Nanobody substitutions at the surface of ZapA

The starting design is a nanobody that sits against helices and an adjoining loop of its target, the cell division protein ZapA from Tellurirhabdus. All structures and binding outcomes here are computed, not measured in the laboratory.

Target sequence: MGEPLSITIRIAGREYPVRVPAEEEFYLREAARIVNERMKIHRENGWHEDHSILSLVALESVVARLKGEDYANELQKMVAERLTRVDRLVSPVLPH

Starting design: EVQLVESGGGLVQAGGSLRLSCVASGITSALTMYAWYRQPPGNERDWVATIFLEITKYADSVKGRFTVSRDNAKNTLYLQMNSLEPEDTATYYCWDGYNSIWGQGTLVTVSS

This is the structural model for those sequences.
């Protein structure tokens, strides 16, 4: 378990000094980059108020997380079903 | 894979009207931001109009003349262009702002 890193995250022109475990640094930096990118996209597409823009980015982000969770759950179900199907195909030829 | 195909471009006289279509193939989402951009000859691509969550936004230069709309049943984005001016001459592109995907473009020429 490594020592926490001290990093600075920039979001919407504000800097946030934080201490994070080394394994979290990539995700935190990537999340900040995506938020800033999505905010820029909204500004370029007719939104001007930061509160409205941040609300839309938050909505997008939470919906993406929920859909990602649903996809992961569906993949787990598909894998379980395939393993059961493989077991049924192999069982007649295996000693009991 | 999502693909966008624009159509409806052509030659029209100033003061005329034209309707562009953009058909999205693939999975649609209510969170997809669709936009129209245009690139005048020899110039950079400029934002024209956006539709996101049924909210529409327009560049000042087209406000009151252009209308963006979406038909979810047909997976189609429209741009109705009225009172066209020679300055509206450009290649018009459809853009999917969620997937960052561009269409091929459709040329609109407005003669004076």
């Amino acid at each position: 378990m490594g020592e926490p890193l001290s990093i600075t995250i920039r979001i919407a022109g504000r800097e946030y000094p934080v201490r994070v475990p080394a394994e979290e640094e990539f995700y935190l930096r990537e999340a900040a980059r995506i938020v800033n990118e999505r905010m820029k996209i909204h500004r370029e597409n007719g939104w001007h108020e930061d509160h409205s823009i941040l609300s839309l980015v938050a909505l997008e982000s939470v919906v993406a997380r929920l859909k990602g969770e649903d996809y992961a759950n569906e993949l787990q179900k598909m894998v379980a079903e395939r393993l059961t199907r493989v077991d049924r195909l192999v069982s007649p030829v295996l000693p009991h | 894979e999502v693909q966008l195909v624009e159509s409806g471009g052509g030659l029209v006289q100033a003061g005329g009207s034209l309707r562009l279509s953009c058909v999205a193939s693939g999975i649609t989402s209510a969170l997809t931001m669709y936009a129209w951009y245009r690139q005048p000859p020899g110039n950079e691509r400029d934002w024209v109009a956006t539709i996101f969550l049924e909210i529409t936004k327009y560049a000042d230069s087209v406000k009151g003349r252009f209308t963006v709309s979406r038909d979810n049943a047909k997976n189609t984005l429209y741009l109705q262009m009225n009172s066209l001016e020679p300055e509206d001459t450009a290649t018009y592109y459809c853009w999917d702002g969620y997937n960052s995907i561009w269409g091929q473009g459709t040329l609109v020429t407005v003669s004076s």

Residues are numbered sequentially along each chain, not by an antibody scheme. The binder's Tyr37, Trp47 and Thr50 hydrogen-bond to target Asn45. In CDR1, Leu31 touches target Val63, and Met33 meets target His42 and Asn45. In CDR2, Phe52, Ile55 and Lys57 gather around the target's own Trp47. In CDR3, Trp95 rests on target Ile41, and the Gly97 backbone bonds to target Arg38.

1. Which direction does binding move with p.Lys57Leu? Prediction: Downward. Lys57 lies against target Gly46 and Trp47, whereas the leucine variant cannot be placed with confidence. A shorter, branched, uncharged side chain may suit this loop less well. The starting sequence remains the working design.

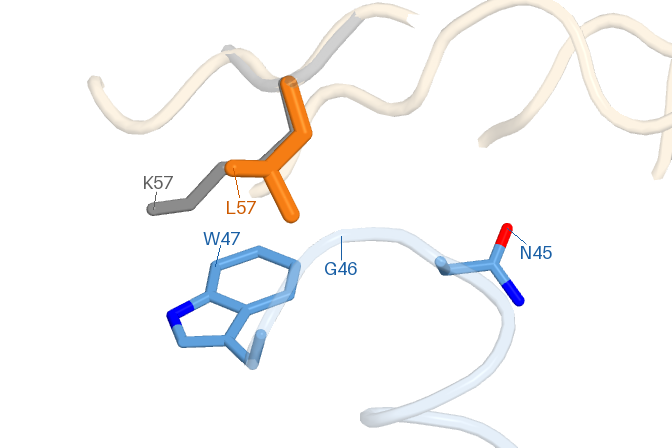
The p.Lys57Leu variant is laid onto the earlier pose, with the old side chain gray, the new one orange, and target Asn45, Gly46 and Trp47 blue. The close-ups each come from a single predicted structure, whose polar contacts are dashed; some don't hold up in repeat predictions, and the text doesn't count them.

2. Can the p.Tyr98Glu + p.Ser100Lys variant out-bind the working design? Prediction: Yes, it can. In CDR3, Tyr98 grazes target Arg38 and Ala64, and Glu98 grazes only Arg38. Ser100 has no steady partner, while Lys100 forms a salt bridge with target Glu37. Binder Trp95 gains contact with target Asn45 as Thr50 loses a hydrogen bond to it. Charge matching may help, but neither substitution can take the credit alone. Both are kept.

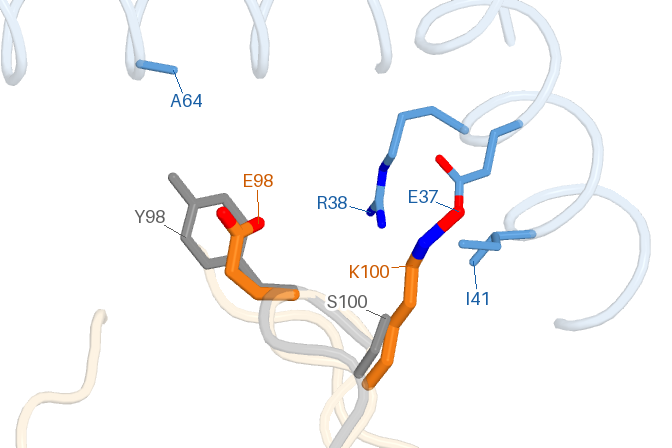
The p.Tyr98Glu + p.Ser100Lys pair appears with target Glu37, Arg38, Ile41 and Ala64.

3. Is p.Lys100Thr likely to make the binder stickier toward ZapA? Prediction: No, likely unchanged. Threonine gives up the salt bridge to target Glu37, while binder Thr50 regains its bond to target Asn45. The bridge may be worth little, or the two changes may cancel. Lys100 stays.

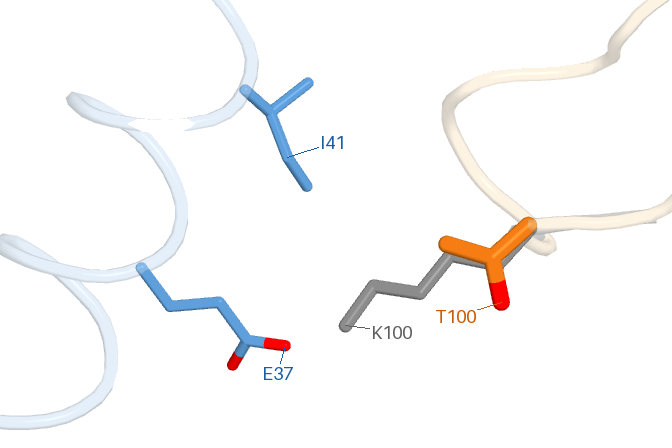
Target Glu37 and Ile41 are drawn beside p.Lys100Thr.

4. With p.Glu98Leu in the binder, is the complex more or less stable? Prediction: About equally stable. Either side chain only brushes target Arg38, which suggests that negative charge here matters little. Glu98 is retained.

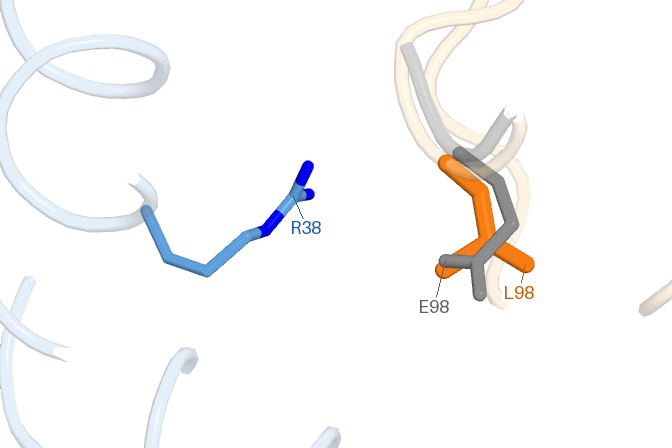
The p.Glu98Leu substitution is shown with target Arg38.

5. For someone weighing an order, does the p.Leu31Asn variant bind better or worse than the working design? Prediction: Neither, it is about the same. Asparagine loses leucine's contact with target Val63 and finds no lasting replacement. Gains elsewhere may compensate: binder Met33 meets target Ile41, Leu53 meets target Leu59, and Thr50 bonds to target Asn45. Leu31 stays.

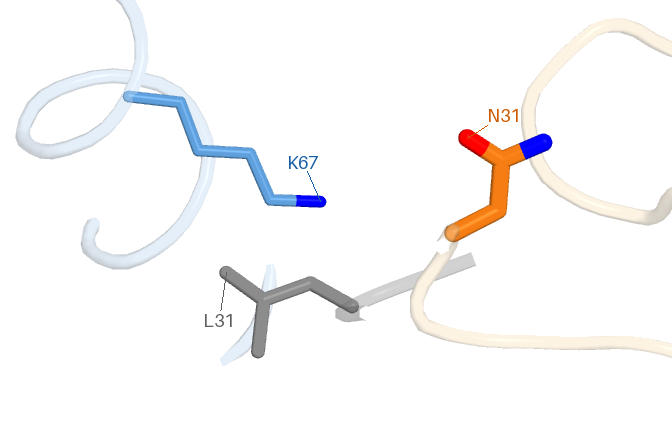
For p.Leu31Asn, the old binder is laid onto the new pose, with target Lys67 drawn.

6. Which way does binding shift with p.Glu98Trp + p.Lys100Asn? Prediction: Downward. The old residues skim target Arg38 and pair with target Glu37, and the variant has no reliable pose for comparison. Earlier trials tolerate losing either charge separately, so tryptophan's bulk or the combined change could be responsible. Neither is adopted.

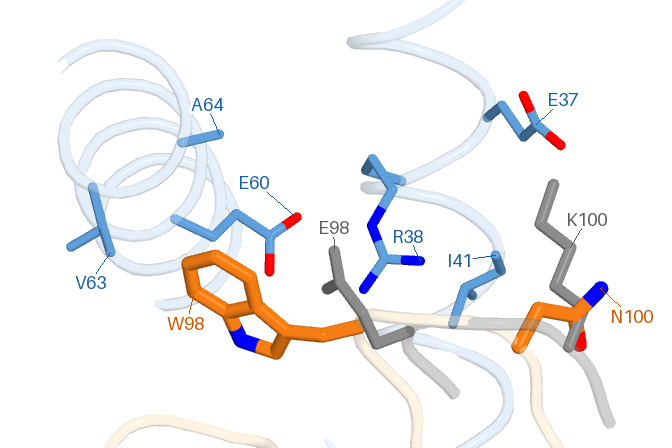
The p.Glu98Trp + p.Lys100Asn pair appears with target Glu37, Arg38, Ile41, Glu60, Val63 and Ala64.

7. Can the p.Lys57Tyr variant bind more tightly than the working design? Prediction: No, it falls far short. A rigid ring may fit poorly where flexible lysine lies along target Gly46 and Trp47, though the variant's placement is too uncertain to show this. Lys57 remains.

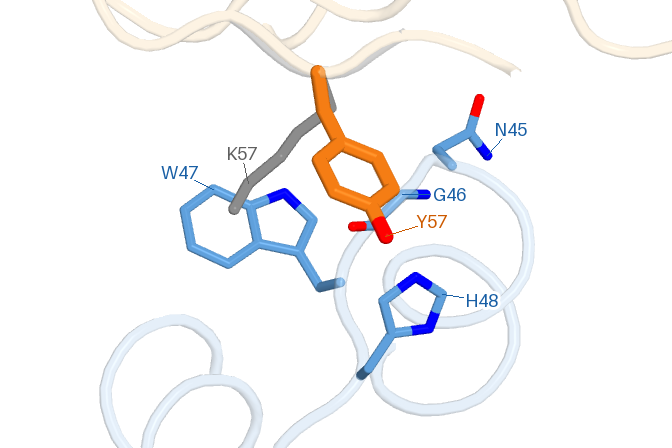
The p.Lys57Tyr variant is overlaid on the earlier pose beside target Asn45, Gly46, Trp47 and His48.

8. Is p.Lys100Tyr likely to make the binder stickier? Prediction: Yes, likely stickier. In place of the salt bridge to target Glu37, tyrosine hydrogen-bonds to target Arg38 and leans on Ile41. A ring with a polar tip plausibly suits this mixed patch. Around target Asn45, binder Trp47 and Thr50 gain hydrogen bonds, while Thr50's bond to its backbone and Trp95's contact with it disappear. Tyr100 joins the working design.

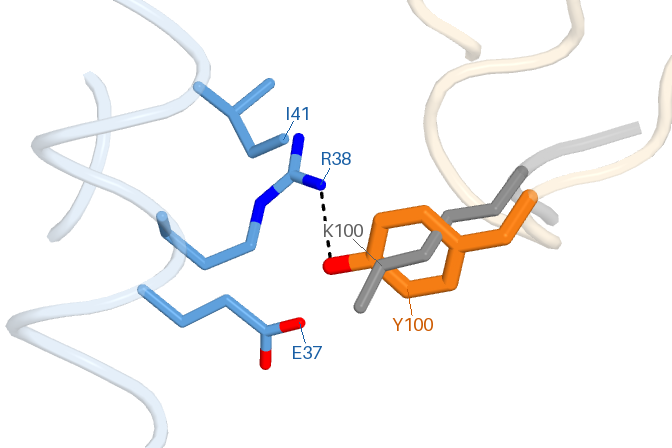
Target Glu37, Arg38 and Ile41 are drawn around p.Lys100Tyr.

9. If p.Phe52Gln goes into the binder, is the complex more or less stable? Prediction: More stable. Phenylalanine presses against target His42, Trp47 and Leu56, whereas glutamine hydrogen-bonds to target His42 and Glu60. Its amide probably satisfies polar groups that the ring cannot. Binder Leu31 also gains contact with target Leu59 and Glu60, and Thr50 recovers its bond to the target Asn45 backbone. Gln52 is carried forward.

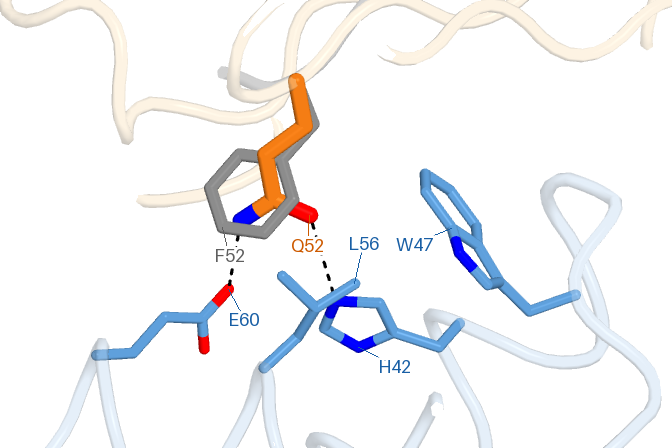
The p.Phe52Gln substitution is shown with target His42, Trp47, Leu56 and Glu60.

10. As a candidate to order, does the p.Leu31Ala variant bind better or worse than the working design? Prediction: Worse; binding drops. Leucine spans target Leu59, Glu60 and Val63, but alanine reaches only Leu59. Binder Gln52 and Leu53 gain packing, while Thr50 loses its hold on target Trp47 and the Asn45 backbone. Lost coverage may explain the drop, although asparagine is tolerated in trial 5, where Leu31 has less contact to lose. Leu31 is retained.

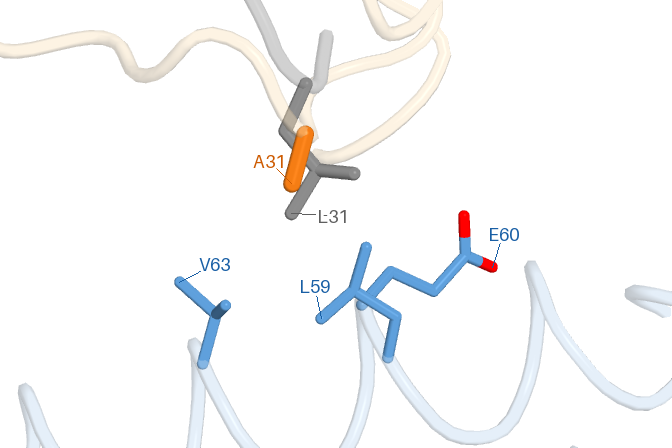
Target Leu59, Glu60 and Val63 are drawn beside p.Leu31Ala.

11. Which direction does binding take with p.Lys57Tyr + p.Tyr100Gln? Prediction: Steeply downward. In the working design, Lys57 lines the target loop, and Tyr100 now bonds to target Glu37 as well as Arg38 while covering Ile41. The variant yields no trustworthy pose. Since p.Lys57Tyr is very costly alone, glutamine's effect is unknown. Both are discarded.

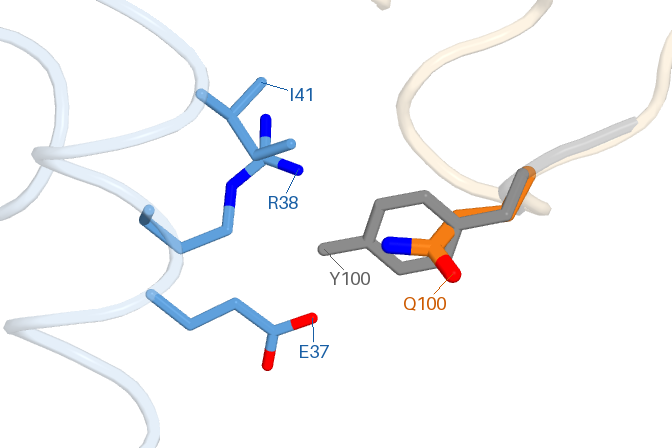
The p.Tyr100Gln substitution is shown on the earlier design's pose with target Glu37, Arg38 and Ile41.

12. Can the p.Thr50Arg + p.Ile55Ser variant out-bind the working design? Prediction: No, it falls well short. Arg50 bonds to the backbone of target Asn45 and Gly46 but lacks threonine's bond to the Asn45 side chain. Ser55, like isoleucine, touches target Trp47. Binder Gln52 trades its bond to target Glu60 for one to that tryptophan, which Lys57 no longer touches. Arginine's bulk or serine's smaller nonpolar surface may unsettle CDR2. Neither is kept.

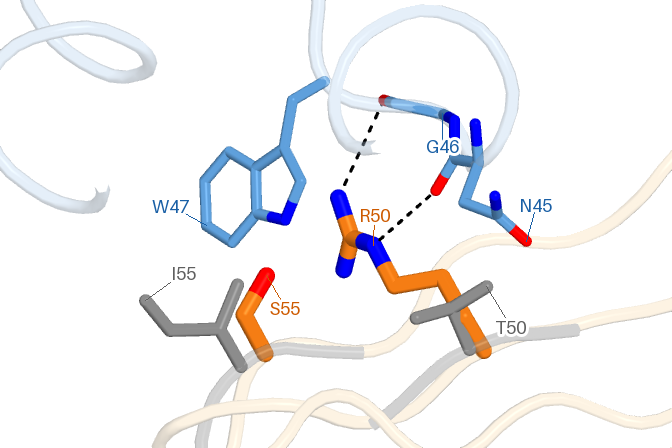
The p.Thr50Arg + p.Ile55Ser pair appears with target Asn45, Gly46 and Trp47.

13. Is p.Gln52Leu + p.Gly97Ser likely to make the binder stickier? Prediction: No, likely much less sticky. Leu52 rests on target Leu56 and forfeits the bonds to target His42 and Glu60. Ser97 keeps the backbone bond to target Arg38 and adds one from its side chain, but binder Trp47 and Thr50 lose bonds to target Asn45. The lost polar contacts may be the cause, though replacing glycine could also strain CDR3. The working design stands.

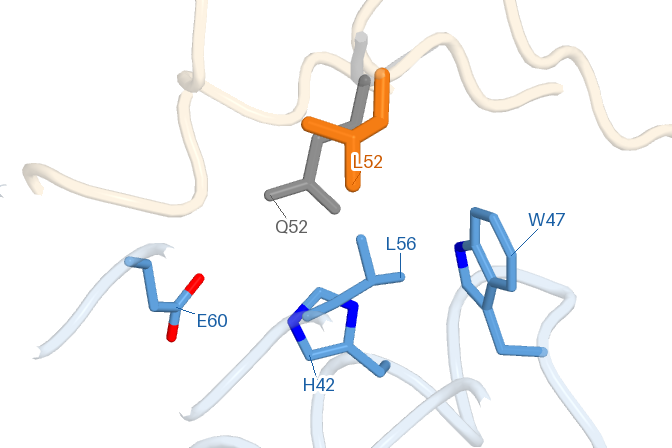
Target His42, Trp47, Leu56 and Glu60 are drawn around p.Gln52Leu.

14. Does p.Tyr100Arg leave the complex more or less stable? Prediction: About equally stable. Arginine exchanges tyrosine's contacts with target Glu37, Arg38 and Ile41 for packing and a salt bridge at Glu37. This may offset both that loss and the bonds to target Asn45 that binder Trp47 and Thr50 give up. Tyr100 stays.

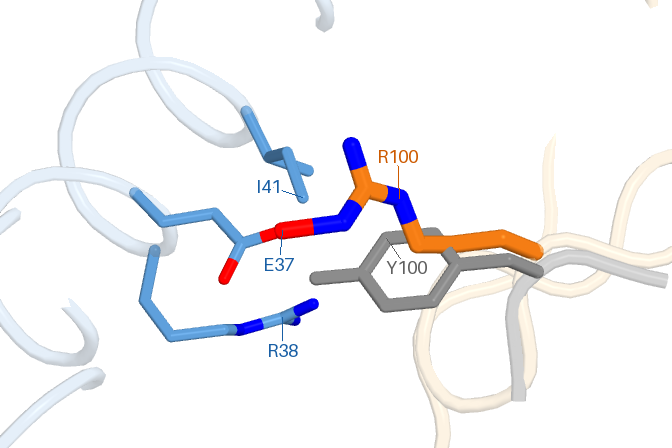
The p.Tyr100Arg substitution is shown with target Glu37, Arg38 and Ile41.

15. If ordered, would the p.Gln52Met variant bind better or worse than the working design? Prediction: Worse; binding drops. Methionine settles against target Trp47 and Leu56 without glutamine's bonds to target His42 and Glu60. The two side chains are similar in size, so polarity seems to be what counts. Gln52 remains.

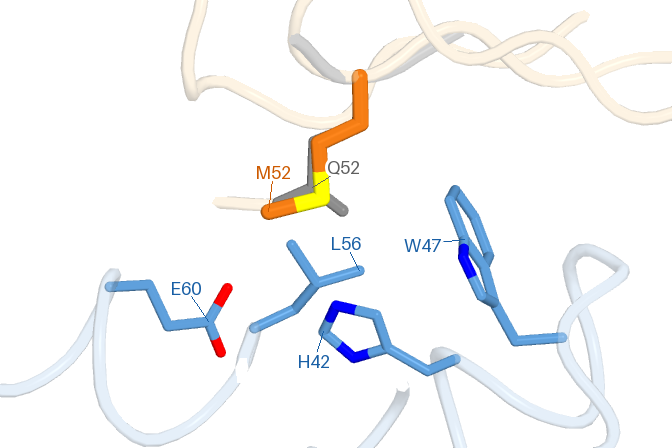
Target His42, Trp47, Leu56 and Glu60 are drawn beside p.Gln52Met.

16. Which way does binding move with p.Trp95Phe + p.Gly97Lys? Prediction: Sharply downward. Trp95 covers target Ile41 and the Gly97 backbone bonds to target Arg38, but the variant has no dependable pose. A smaller ring, or crowding where glycine sat, might be responsible. Neither substitution is adopted.

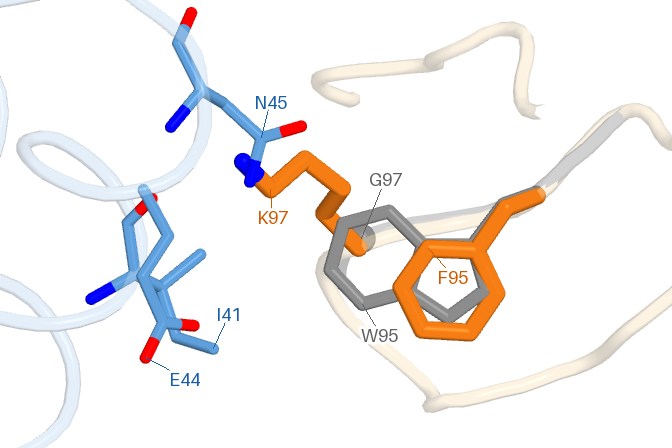
The p.Trp95Phe + p.Gly97Lys variant is laid onto the earlier pose with target Ile41, Glu44 and Asn45.

The best design overall carries p.Phe52Gln + p.Tyr98Glu + p.Ser100Tyr. It is predicted to bind far better than the starting design, with moderate confidence in the modelled interface.

Final design: EVQLVESGGGLVQAGGSLRLSCVASGITSALTMYAWYRQPPGNERDWVATIQLEITKYADSVKGRFTVSRDNAKNTLYLQMNSLEPEDTATYYCWDGENYIWGQGTLVTVSS

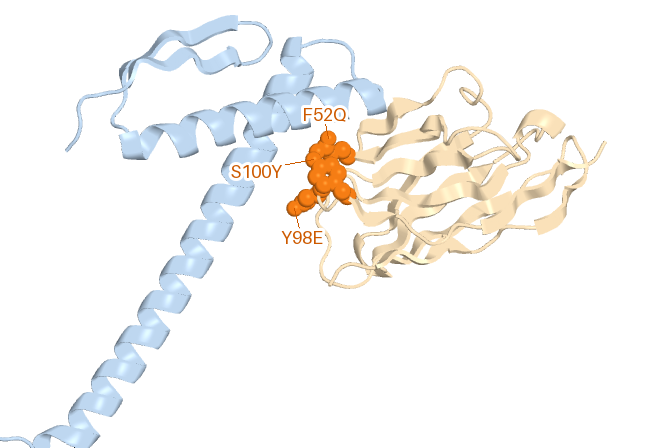
The whole final complex shows ZapA in pale blue and the binder in pale orange, with side chains that differ from the start as orange spheres.

Against ZapA, the predictions favor a binder that surrounds target Asn45 with hydrogen bonds from Tyr37, Trp47 and Thr50, supported by packing from Leu31, Met33, Ile55 and Trp95 and a backbone bond from Gly97. Binder position 52 does best with a polar amide that reaches target His42 and Glu60. Position 100 prefers tyrosine or arginine, both large and able to bond near target Glu37, and position 57 prefers flexible lysine. Position 98 accepts glutamate or leucine alike.

The predictions disfavor leucine or tyrosine at binder position 57, nonpolar side chains at 52 and alanine at 31. They also warn against Arg50 with Ser55, Phe95 with Lys97, and Trp98 with Asn100, although these are assessed only as pairs.